# Fitting a Helical Minibinder to a Bacterial Patatin Family Protein

The site on this bacterial patatin family protein posed a problem of mixed chemistry: exposed isoleucines and methionines lay alongside aromatic, polar and charged side chains. A binder had to cover the nonpolar surface while compensating any polar groups it removed from water. All structures and binding effects described here were computed, not measured.

Target sequence: MKKILSIDGGGIRGIIAGQILVALEQKLQKKTGNDQARIADYFDFFAGTSTGGILTCICLCPDENNPTSPRFSAQEAVNLYVKNGAKIFDTNLWHRIHSGEGMLDEKFDAKPLEDCLKEYFGDLKLSQLVKPCIITSYDIEGRNTHFFAQQDHLSKGEGGDFLVREVCRATSAAPTYFETALVKSLSGVSYALIDGGVFANNPALCAYSEVRTSNGEPTAKDMFIVSIGTGSENKPYKYEDAKDYGAIGWIRPIIDIMMAGASETTHYHLTKMFAAQGNEDNYIRIQPSSIRRAKFEMDNATQDNINALVEVGIATAQDCPDLDRIVEVLLKDKDSVQFKELSY

Starting binder, with 93 residues and three helices: SRLKDAFGDFEDAYDDFMDAFKLAEKYNDAGTIKATLDAYDVFMDKANAMKDTVREIVAEAGPNEENEENAEFIIELIKAKQQYAERLAKFFQ

Folding the sequences together gives this model.
Amino acid sequence: MKKILSIDGGGIRGIIAGQILVALEQKLQKKTGNDQARIADYFDFFAGTSTGGILTCICLCPDENNPTSPRFSAQEAVNLYVKNGAKIFDTNLWHRIHSGEGMLDEKFDAKPLEDCLKEYFGDLKLSQLVKPCIITSYDIEGRNTHFFAQQDHLSKGEGGDFLVREVCRATSAAPTYFETALVKSLSGVSYALIDGGVFANNPALCAYSEVRTSNGEPTAKDMFIVSIGTGSENKPYKYEDAKDYGAIGWIRPIIDIMMAGASETTHYHLTKMFAAQGNEDNYIRIQPSSIRRAKFEMDNATQDNINALVEVGIATAQDCPDLDRIVEVLLKDKDSVQFKELSY
Amino acid sequence: SRLKDAFGDFEDAYDDFMDAFKLAEKYNDAGTIKATLDAYDVFMDKANAMKDTVREIVAEAGPNEENEENAEFIIELIKAKQQYAERLAKFFQ
């Protein structure tokens, strides 16, 4: 059975997903009696978008002394955002933007994010991550989806390999918050990339299709998927409310609908795909029912909101009846199966 | 109005393709595979029609930088979804 972990985007709200990973990891450590047990030891494939991409890469970062063992705990992954969020999303600029002081179209300086990523990853290569994974981005010059895949180097060599810190910079380059990421493969091919959340904020279906290319061509009956969200502000554009806009006035609402609906659509279709093969219990979506006192803005890295997001993540994990079952499944089917690279 | 109709057709065609896809994965037979590839073709046609409708409406509204940028963004979102549907359809081609 192929075990897949998928982590949504959401900017600073990635703290919620990180705290869920902390709870899962702690349960694994307790059940095994091994305080060095790590998330990456128990899943076969990983997918991440934006902040979920960064969390994924931290969880898959190899130990300096053992290239097959994970370096960081889930708590260390959360600490990236808890410790550095205010620098990444400059809270003085954030207050000026959201106070209405006339600073329109301002973007955050990418250097604090880049420095943070360099501290965590150095010059680590994507091919050196301890497990196969896919990290989403979008190529604005080529006008194509761009998937960073740990396993791509096997068929593409250095053309499919990248520095992890640049992968993370690209997947989190949200157009409203950061400049486009200029990234090169290790073979020197250049890409102009933005955040993959524009098409796959929930990357679970991308993970499904990638795993489907592995040996045996597994489908929903052969998979176990844990899909972790970061809390969704689900403000549906009701057709009735927008019907008077006229043709040109519909453009902006359609963008909002497409971007907000991508996560829900992925969850909906995966639910149906697993149910169709009688395996519905092996697709698990962990999403907070409420973000409580926390704020939805992906760039709200005020200390009060960071604290609130930590509380949401802890509460979501405590209230999730599925965590104990996830641990049971992971411990029962421990050995991973290596995935082959995509073939045409 | 015609934009929202094209968008509805686009979304419905995607859902129809995904519904067919899950059955082709379950049964893996010639009938469900054909239904999936037929639904894929319909989805691609509706996606292309949606992109064309966006271009027409922006052209009719006259020059406006914000409208043109937003239209280009919708077109890129549709292309990304077409590329993803293509990845899925290839399992049966």

Each round altered the baseline, meaning the best design so far. All substitutions were in the binder.

## Round 1: Ile57Trp and Arg87Val

With Ile57Trp and Arg87Val, predicted affinity diminished versus the baseline. In helix 2, Ile57 had rested against target Ala247 and Ile248, whereas tryptophan met Ile251. In helix 3, Arg87 had lain against target Phe147 and formed a salt bridge with Glu210, whereas valine only grazed Ser209. Either change could have caused the loss, and neither was kept.

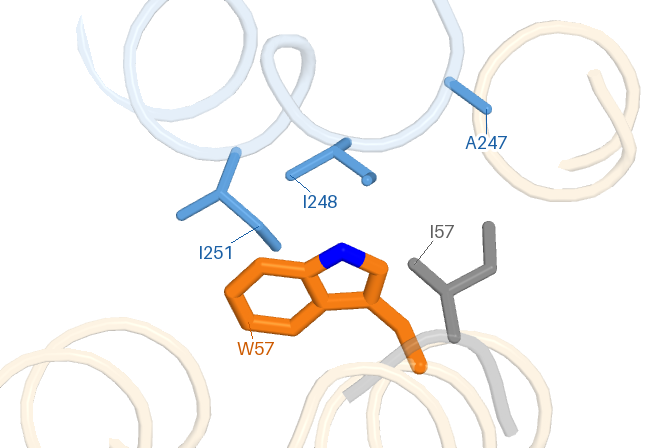
Ile57Trp beside target Ala247, Ile248 and Ile251, with the old side chain gray, the new one orange and target residues blue. Here and below, any dashes link polar atoms that lie close in one sampled model; the text goes by what most predictions agree on, which may be fewer bonds.

## Round 2: Arg87Tyr and Lys90Tyr

Carrying Arg87Tyr and Lys90Tyr, the binder was severely impaired in predicted binding. Tyr87 contacted target Ser209 and hydrogen-bonded to Glu210, but surrendered the salt bridge and the Phe147 contact. Binder position 90 had no steady partner before or after. A neutral hydroxyl may have been a poor replacement for arginine's charge, and the baseline stood.

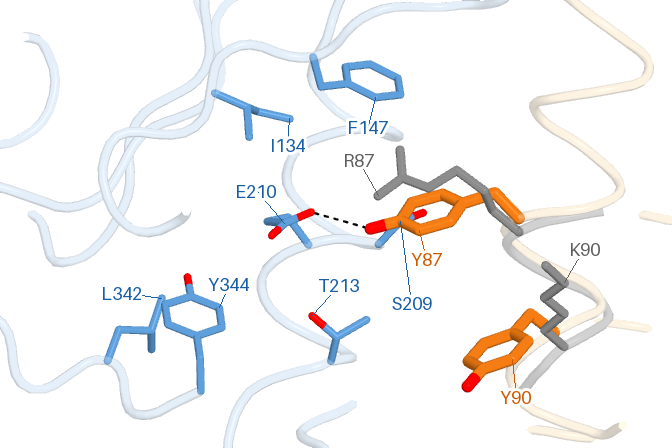
Arg87Tyr and Lys90Tyr with target residues including Phe147, Ser209 and Glu210.

## Round 3: Lys22Thr and Glu25Gln

For Lys22Thr and Glu25Gln, both in helix 1, the computed verdict was a loss. Threonine removed a positive charge near target Lys272, but lost contact with that residue and Ala276, retaining Met273. Gln25 kept the hydrogen bond to target Tyr208 and reached Thr219 and Gln277, but lacked glutamate's salt bridge to Arg212. The lost interactions apparently outweighed the gains, and the pair was dropped.

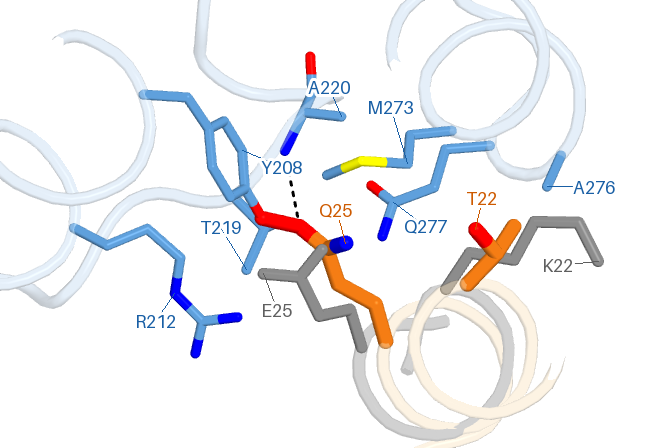
Lys22Thr and Glu25Gln with target residues including Tyr208, Arg212 and Met273.

## Round 4: Ile74Leu and Glu76Met

With Ile74Leu and Glu76Met in helix 3, modelled binding improved over the baseline. Leu74 touched the same target residues as isoleucine: Ile251, Ile254 and Ile255. Met76 exchanged glutamate's hydrogen bond to target Tyr138 and salt bridge to Arg143 for nonpolar contact with Tyr138, Ile194 and Val198. Covering that patch with a flexible, uncharged chain plausibly helped, although leucine's shape may also have contributed. Both substitutions entered the baseline.

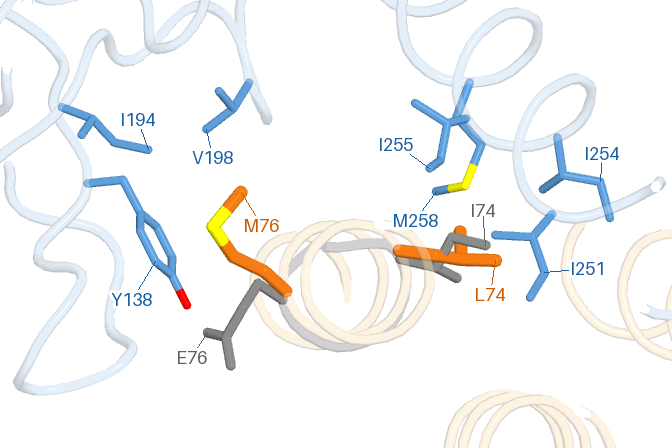
Ile74Leu and Glu76Met with target residues including Tyr138, Val198, Ile251 and Ile255.

## Round 5: Gln83Asn and Phe92Tyr

Applied to the baseline, Gln83Asn and Phe92Tyr were predicted to be binding-neutral. In helix 3, the shorter Asn83 still hydrogen-bonded to target Asn144, while its backbone partner shifted from Thr145 to Arg143. Tyr92 hydrogen-bonded to target Arg212, which phenylalanine had only brushed. Such bonds compete with water, which may explain the lack of benefit. Neither substitution was adopted.

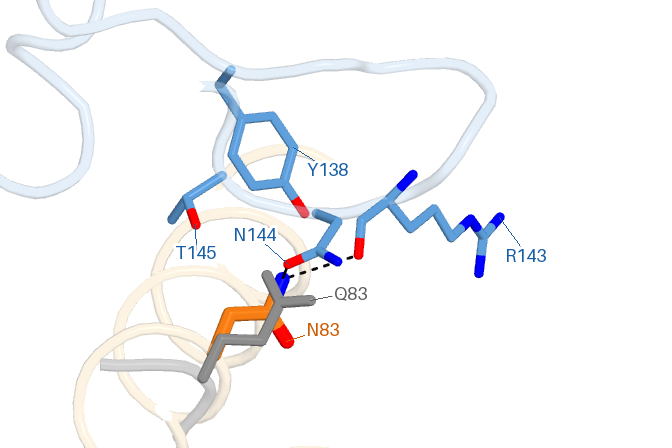
Gln83Asn beside target Tyr138, Arg143, Asn144 and Thr145.

## Round 6: Ser1Gln and Glu72Lys

After Ser1Gln and Glu72Lys, expected affinity fell below the baseline. The binder's N-terminal residue lost its faint contact with target Ala247 and Trp250. In helix 3, Glu72 had formed a salt bridge with target Arg143, whereas lysine found no steady partner. The charge reversal seemed the likelier cause, and both were discarded.

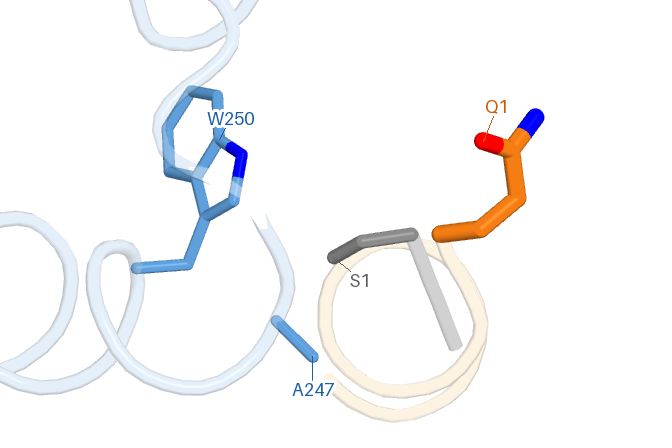
Ser1Gln with target Ala247 and Trp250.

## Round 7: Leu74Phe and Leu77Ala

Bearing Leu74Phe and Leu77Ala, the binder was predicted to bind less well. In helix 3, Phe74 left target Ile251 for Met258, keeping Ile254 and Ile255. Leu77 had nestled among target Val198, Ile255, Met258 and Met259, a surface that alanine scarcely reached. Added bulk at one position apparently failed to replace volume removed nearby, so the baseline kept both leucines.

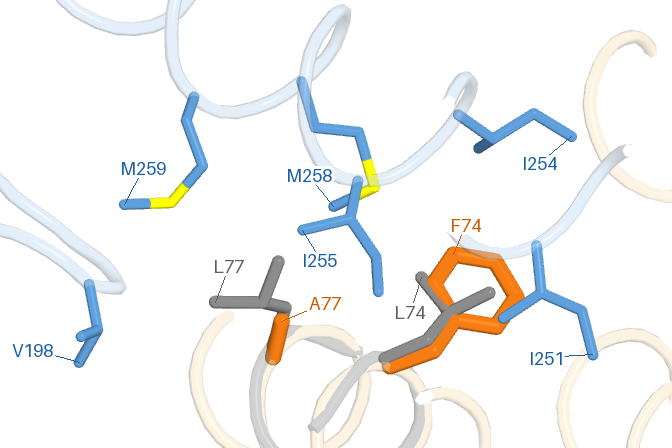
Leu74Phe and Leu77Ala with target residues including Val198, Ile254, Ile255 and Met258.

## Round 8: Asp15Phe and Lys22Ile

For Asp15Phe and Lys22Ile, the computed verdict was a gain. In helix 1, Phe15 gave up aspartate's hydrogen bond to target His269 but spread across Thr265, Tyr268 and His269. Ile22 kept lysine's contacts with target Lys272 and Met273, though not Ala276. Binder Asp19 also regained a salt bridge to target Lys272 that had disappeared in round 4. Nonpolar side chains seemed to suit this target helix, though their separate contributions were unresolved. Both were carried forward.

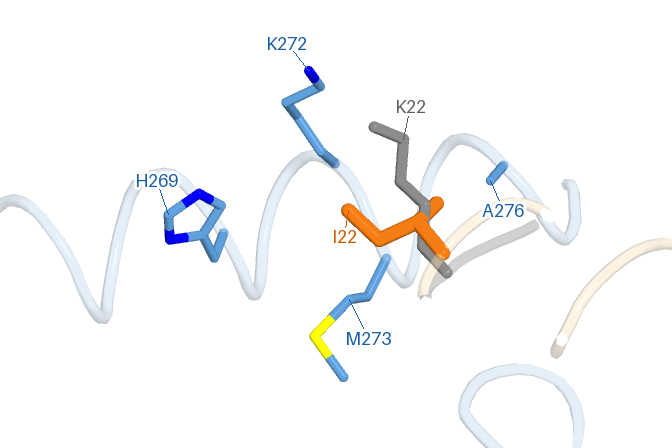
Lys22Ile beside target His269, Lys272, Met273 and Ala276.

## Round 9: Ile22Tyr and Ala61Tyr

With Ile22Tyr and Ala61Tyr, modelled binding deteriorated versus the baseline. Tyr22 retained target Lys272 and Met273 and added a hydrogen bond to His269. In helix 2, Tyr61 touched target Ile248, as alanine had. Although binder Lys26 lost contact with target Ala276, the contacts offered no clear explanation. The pair was set aside.

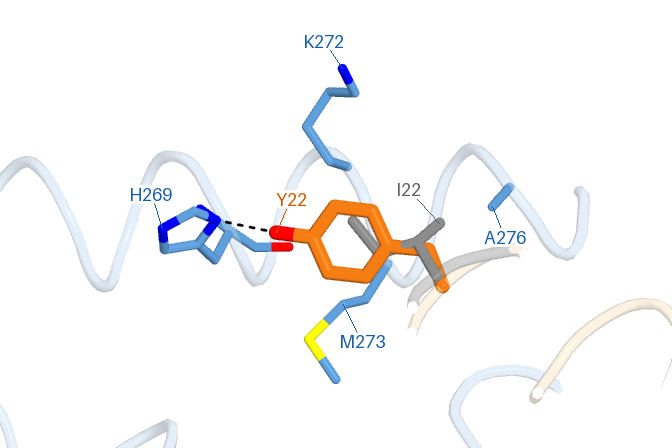
Ile22Tyr beside target His269, Lys272, Met273 and Ala276.

## Round 10: Phe10Tyr and Asn70Gln

Introduced into the baseline, Phe10Tyr and Asn70Gln were neutral for predicted binding. Either ring at position 10 in helix 1 leaned on target Met258, and either amide at position 70 in helix 3 merely skimmed target Ile251, Arg252 and Ile255. These conservative substitutions were not retained.

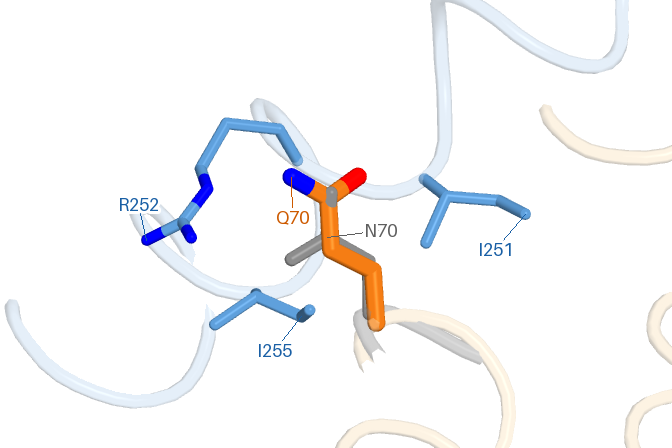
Asn70Gln with target Ile251, Arg252 and Ile255.

## Round 11: Phe7Met and Phe91Leu

With Phe7Met and Phe91Leu, predicted affinity remained near the baseline. In helix 1, Met7 held target Ile254 and Ile257 but lost Met258. In helix 3, Leu91 held target Arg212 but lost Ser209 and Thr213. New contacts from binder Phe21 to target Tyr208 and Met273 may have compensated. Neither ring appeared essential, but the baseline stayed unchanged.

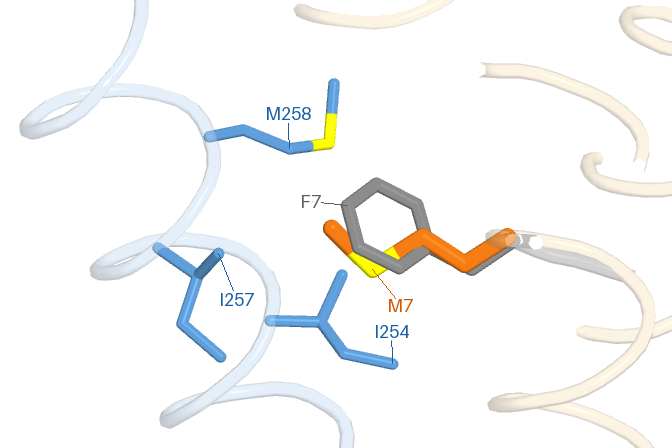
Phe7Met beside target Ile254, Ile257 and Met258.

## Round 12: Leu74Lys and Phe91Tyr

Carrying Leu74Lys and Phe91Tyr, the binder was greatly impaired in predicted binding. It could not be placed reliably on the target, so its new contacts were unknown. Leu74 had sat among target Ile251, Ile254 and Ile255, where burying a charge should be costly. That seemed a likelier cause than adding a hydroxyl to Phe91, beside target Ser209, Arg212 and Thr213. Both were rejected.

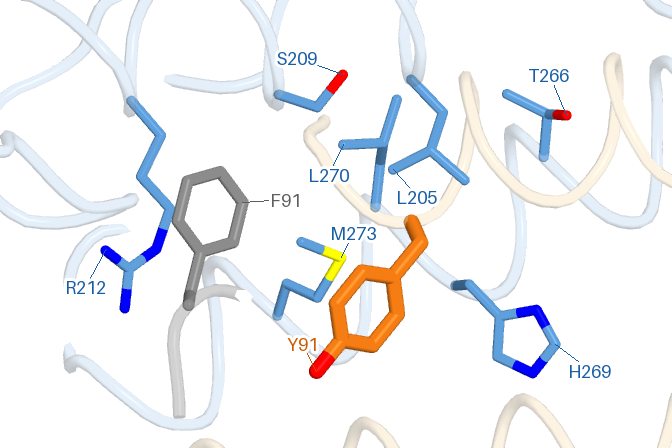
Phe91Tyr, with the variant superimposed on the baseline's pose, near target residues including Leu205, Ser209 and Arg212.

## Round 13: Phe7Leu and Asn70Tyr

For Phe7Leu and Asn70Tyr, the computed verdict was neutral. Leu7 kept target Ile254 and Met258 but lost Ile257. Tyr70 lay against target Met103, Leu104, Arg252 and Ile255, whereas asparagine had made only glancing contact. The effects may have cancelled or both been small, and the baseline stood.

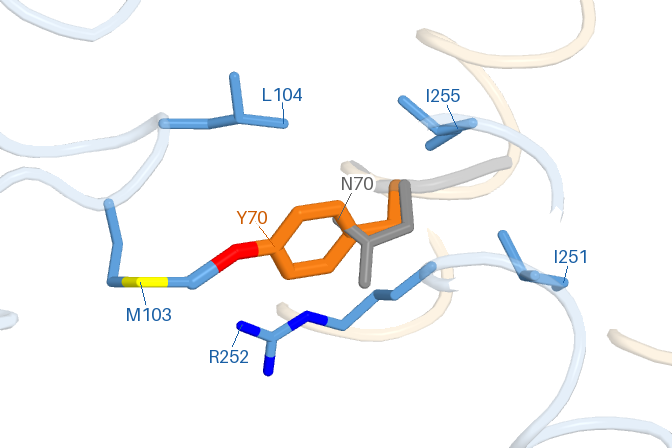
Asn70Tyr with target Met103, Leu104, Ile251, Arg252 and Ile255.

## Round 14: Glu25Gln and Met76Trp

With Glu25Gln and Met76Trp, modelled binding weakened versus the baseline. Gln25 hydrogen-bonded to target Tyr208 and Arg212, but the salt bridge was gone. Trp76 stayed on target Tyr138 while trading Val198 for Ile140 and Arg143. As in round 3, the result suggested a role for the charge of Glu25, although Glu25Gln was never tested alone. Neither substitution was kept.

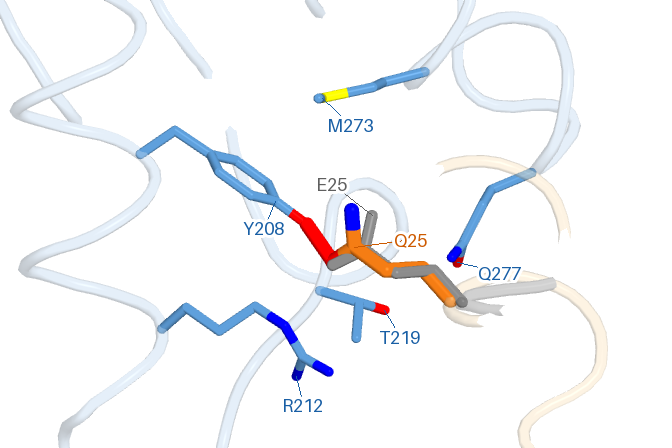
Glu25Gln with target residues including Tyr208, Arg212 and Gln277.

## Round 15: Val54Ile and Leu88Phe

Applied to the baseline, Val54Ile and Leu88Phe left predicted binding about the same. Position 54 in helix 2 remained in marginal contact with target Ile251. In helix 3, Phe88 settled against target Leu205 and Ser209, whereas leucine had hardly reached Ser209. The added contact brought no evident advantage, and the pair was not adopted.

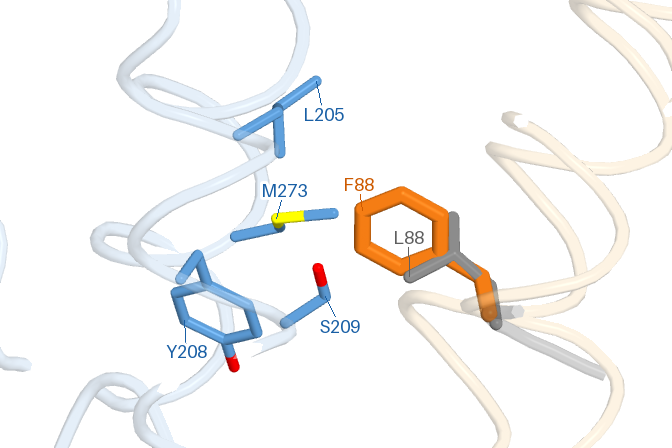
Leu88Phe beside target Leu205, Tyr208, Ser209 and Met273.

## The resulting design and the target's preferences

The best design was the round 8 variant, combining Asp15Phe, Lys22Ile, Ile74Leu and Glu76Met. Its predicted binding was far better than that of the starting binder, and its interface was modelled with confidence.

Final sequence: SRLKDAFGDFEDAYFDFMDAFILAEKYNDAGTIKATLDAYDVFMDKANAMKDTVREIVAEAGPNEENEENAEFLIMLIKAKQQYAERLAKFFQ

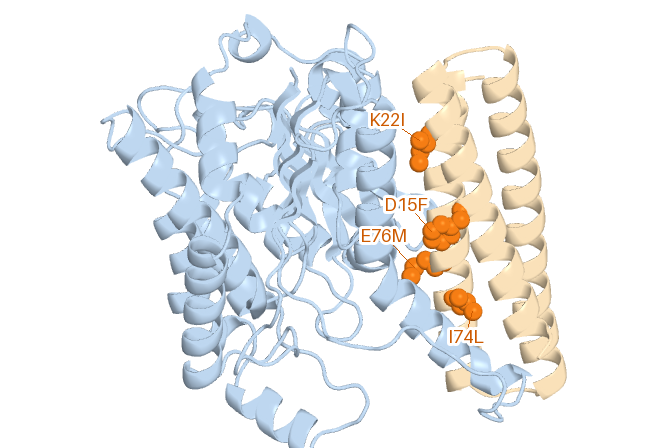
The final complex, with the target pale blue, the binder pale orange and side chains differing from the start as orange spheres.

Helices 1 and 3 carried most of the interface, though paired substitutions left each position's role an inference. The predictions favored leucines at binder positions 74 and 77 against the target's nonpolar surface around Ile255, supported by a hydrophobic residue of less strict shape at 7. They also favored methionine at 76 against target Tyr138 and Val198, and phenylalanine at 15 with isoleucine at 22 along the target helix from Thr265 to Met273.

Around these patches, the predictions favored complementary charges: binder Glu25, Glu72 and Arg87 opposite target Arg212, Arg143 and Glu210, respectively. They disfavored variants that neutralized or reversed those charges, placed lysine at 74, or combined a ring at 74 with alanine at 77. Larger aromatics at binder positions 22, 57, 61 and 76 appeared only in variants predicted to bind less well, while those at 70 and 88 added contact without a clear gain.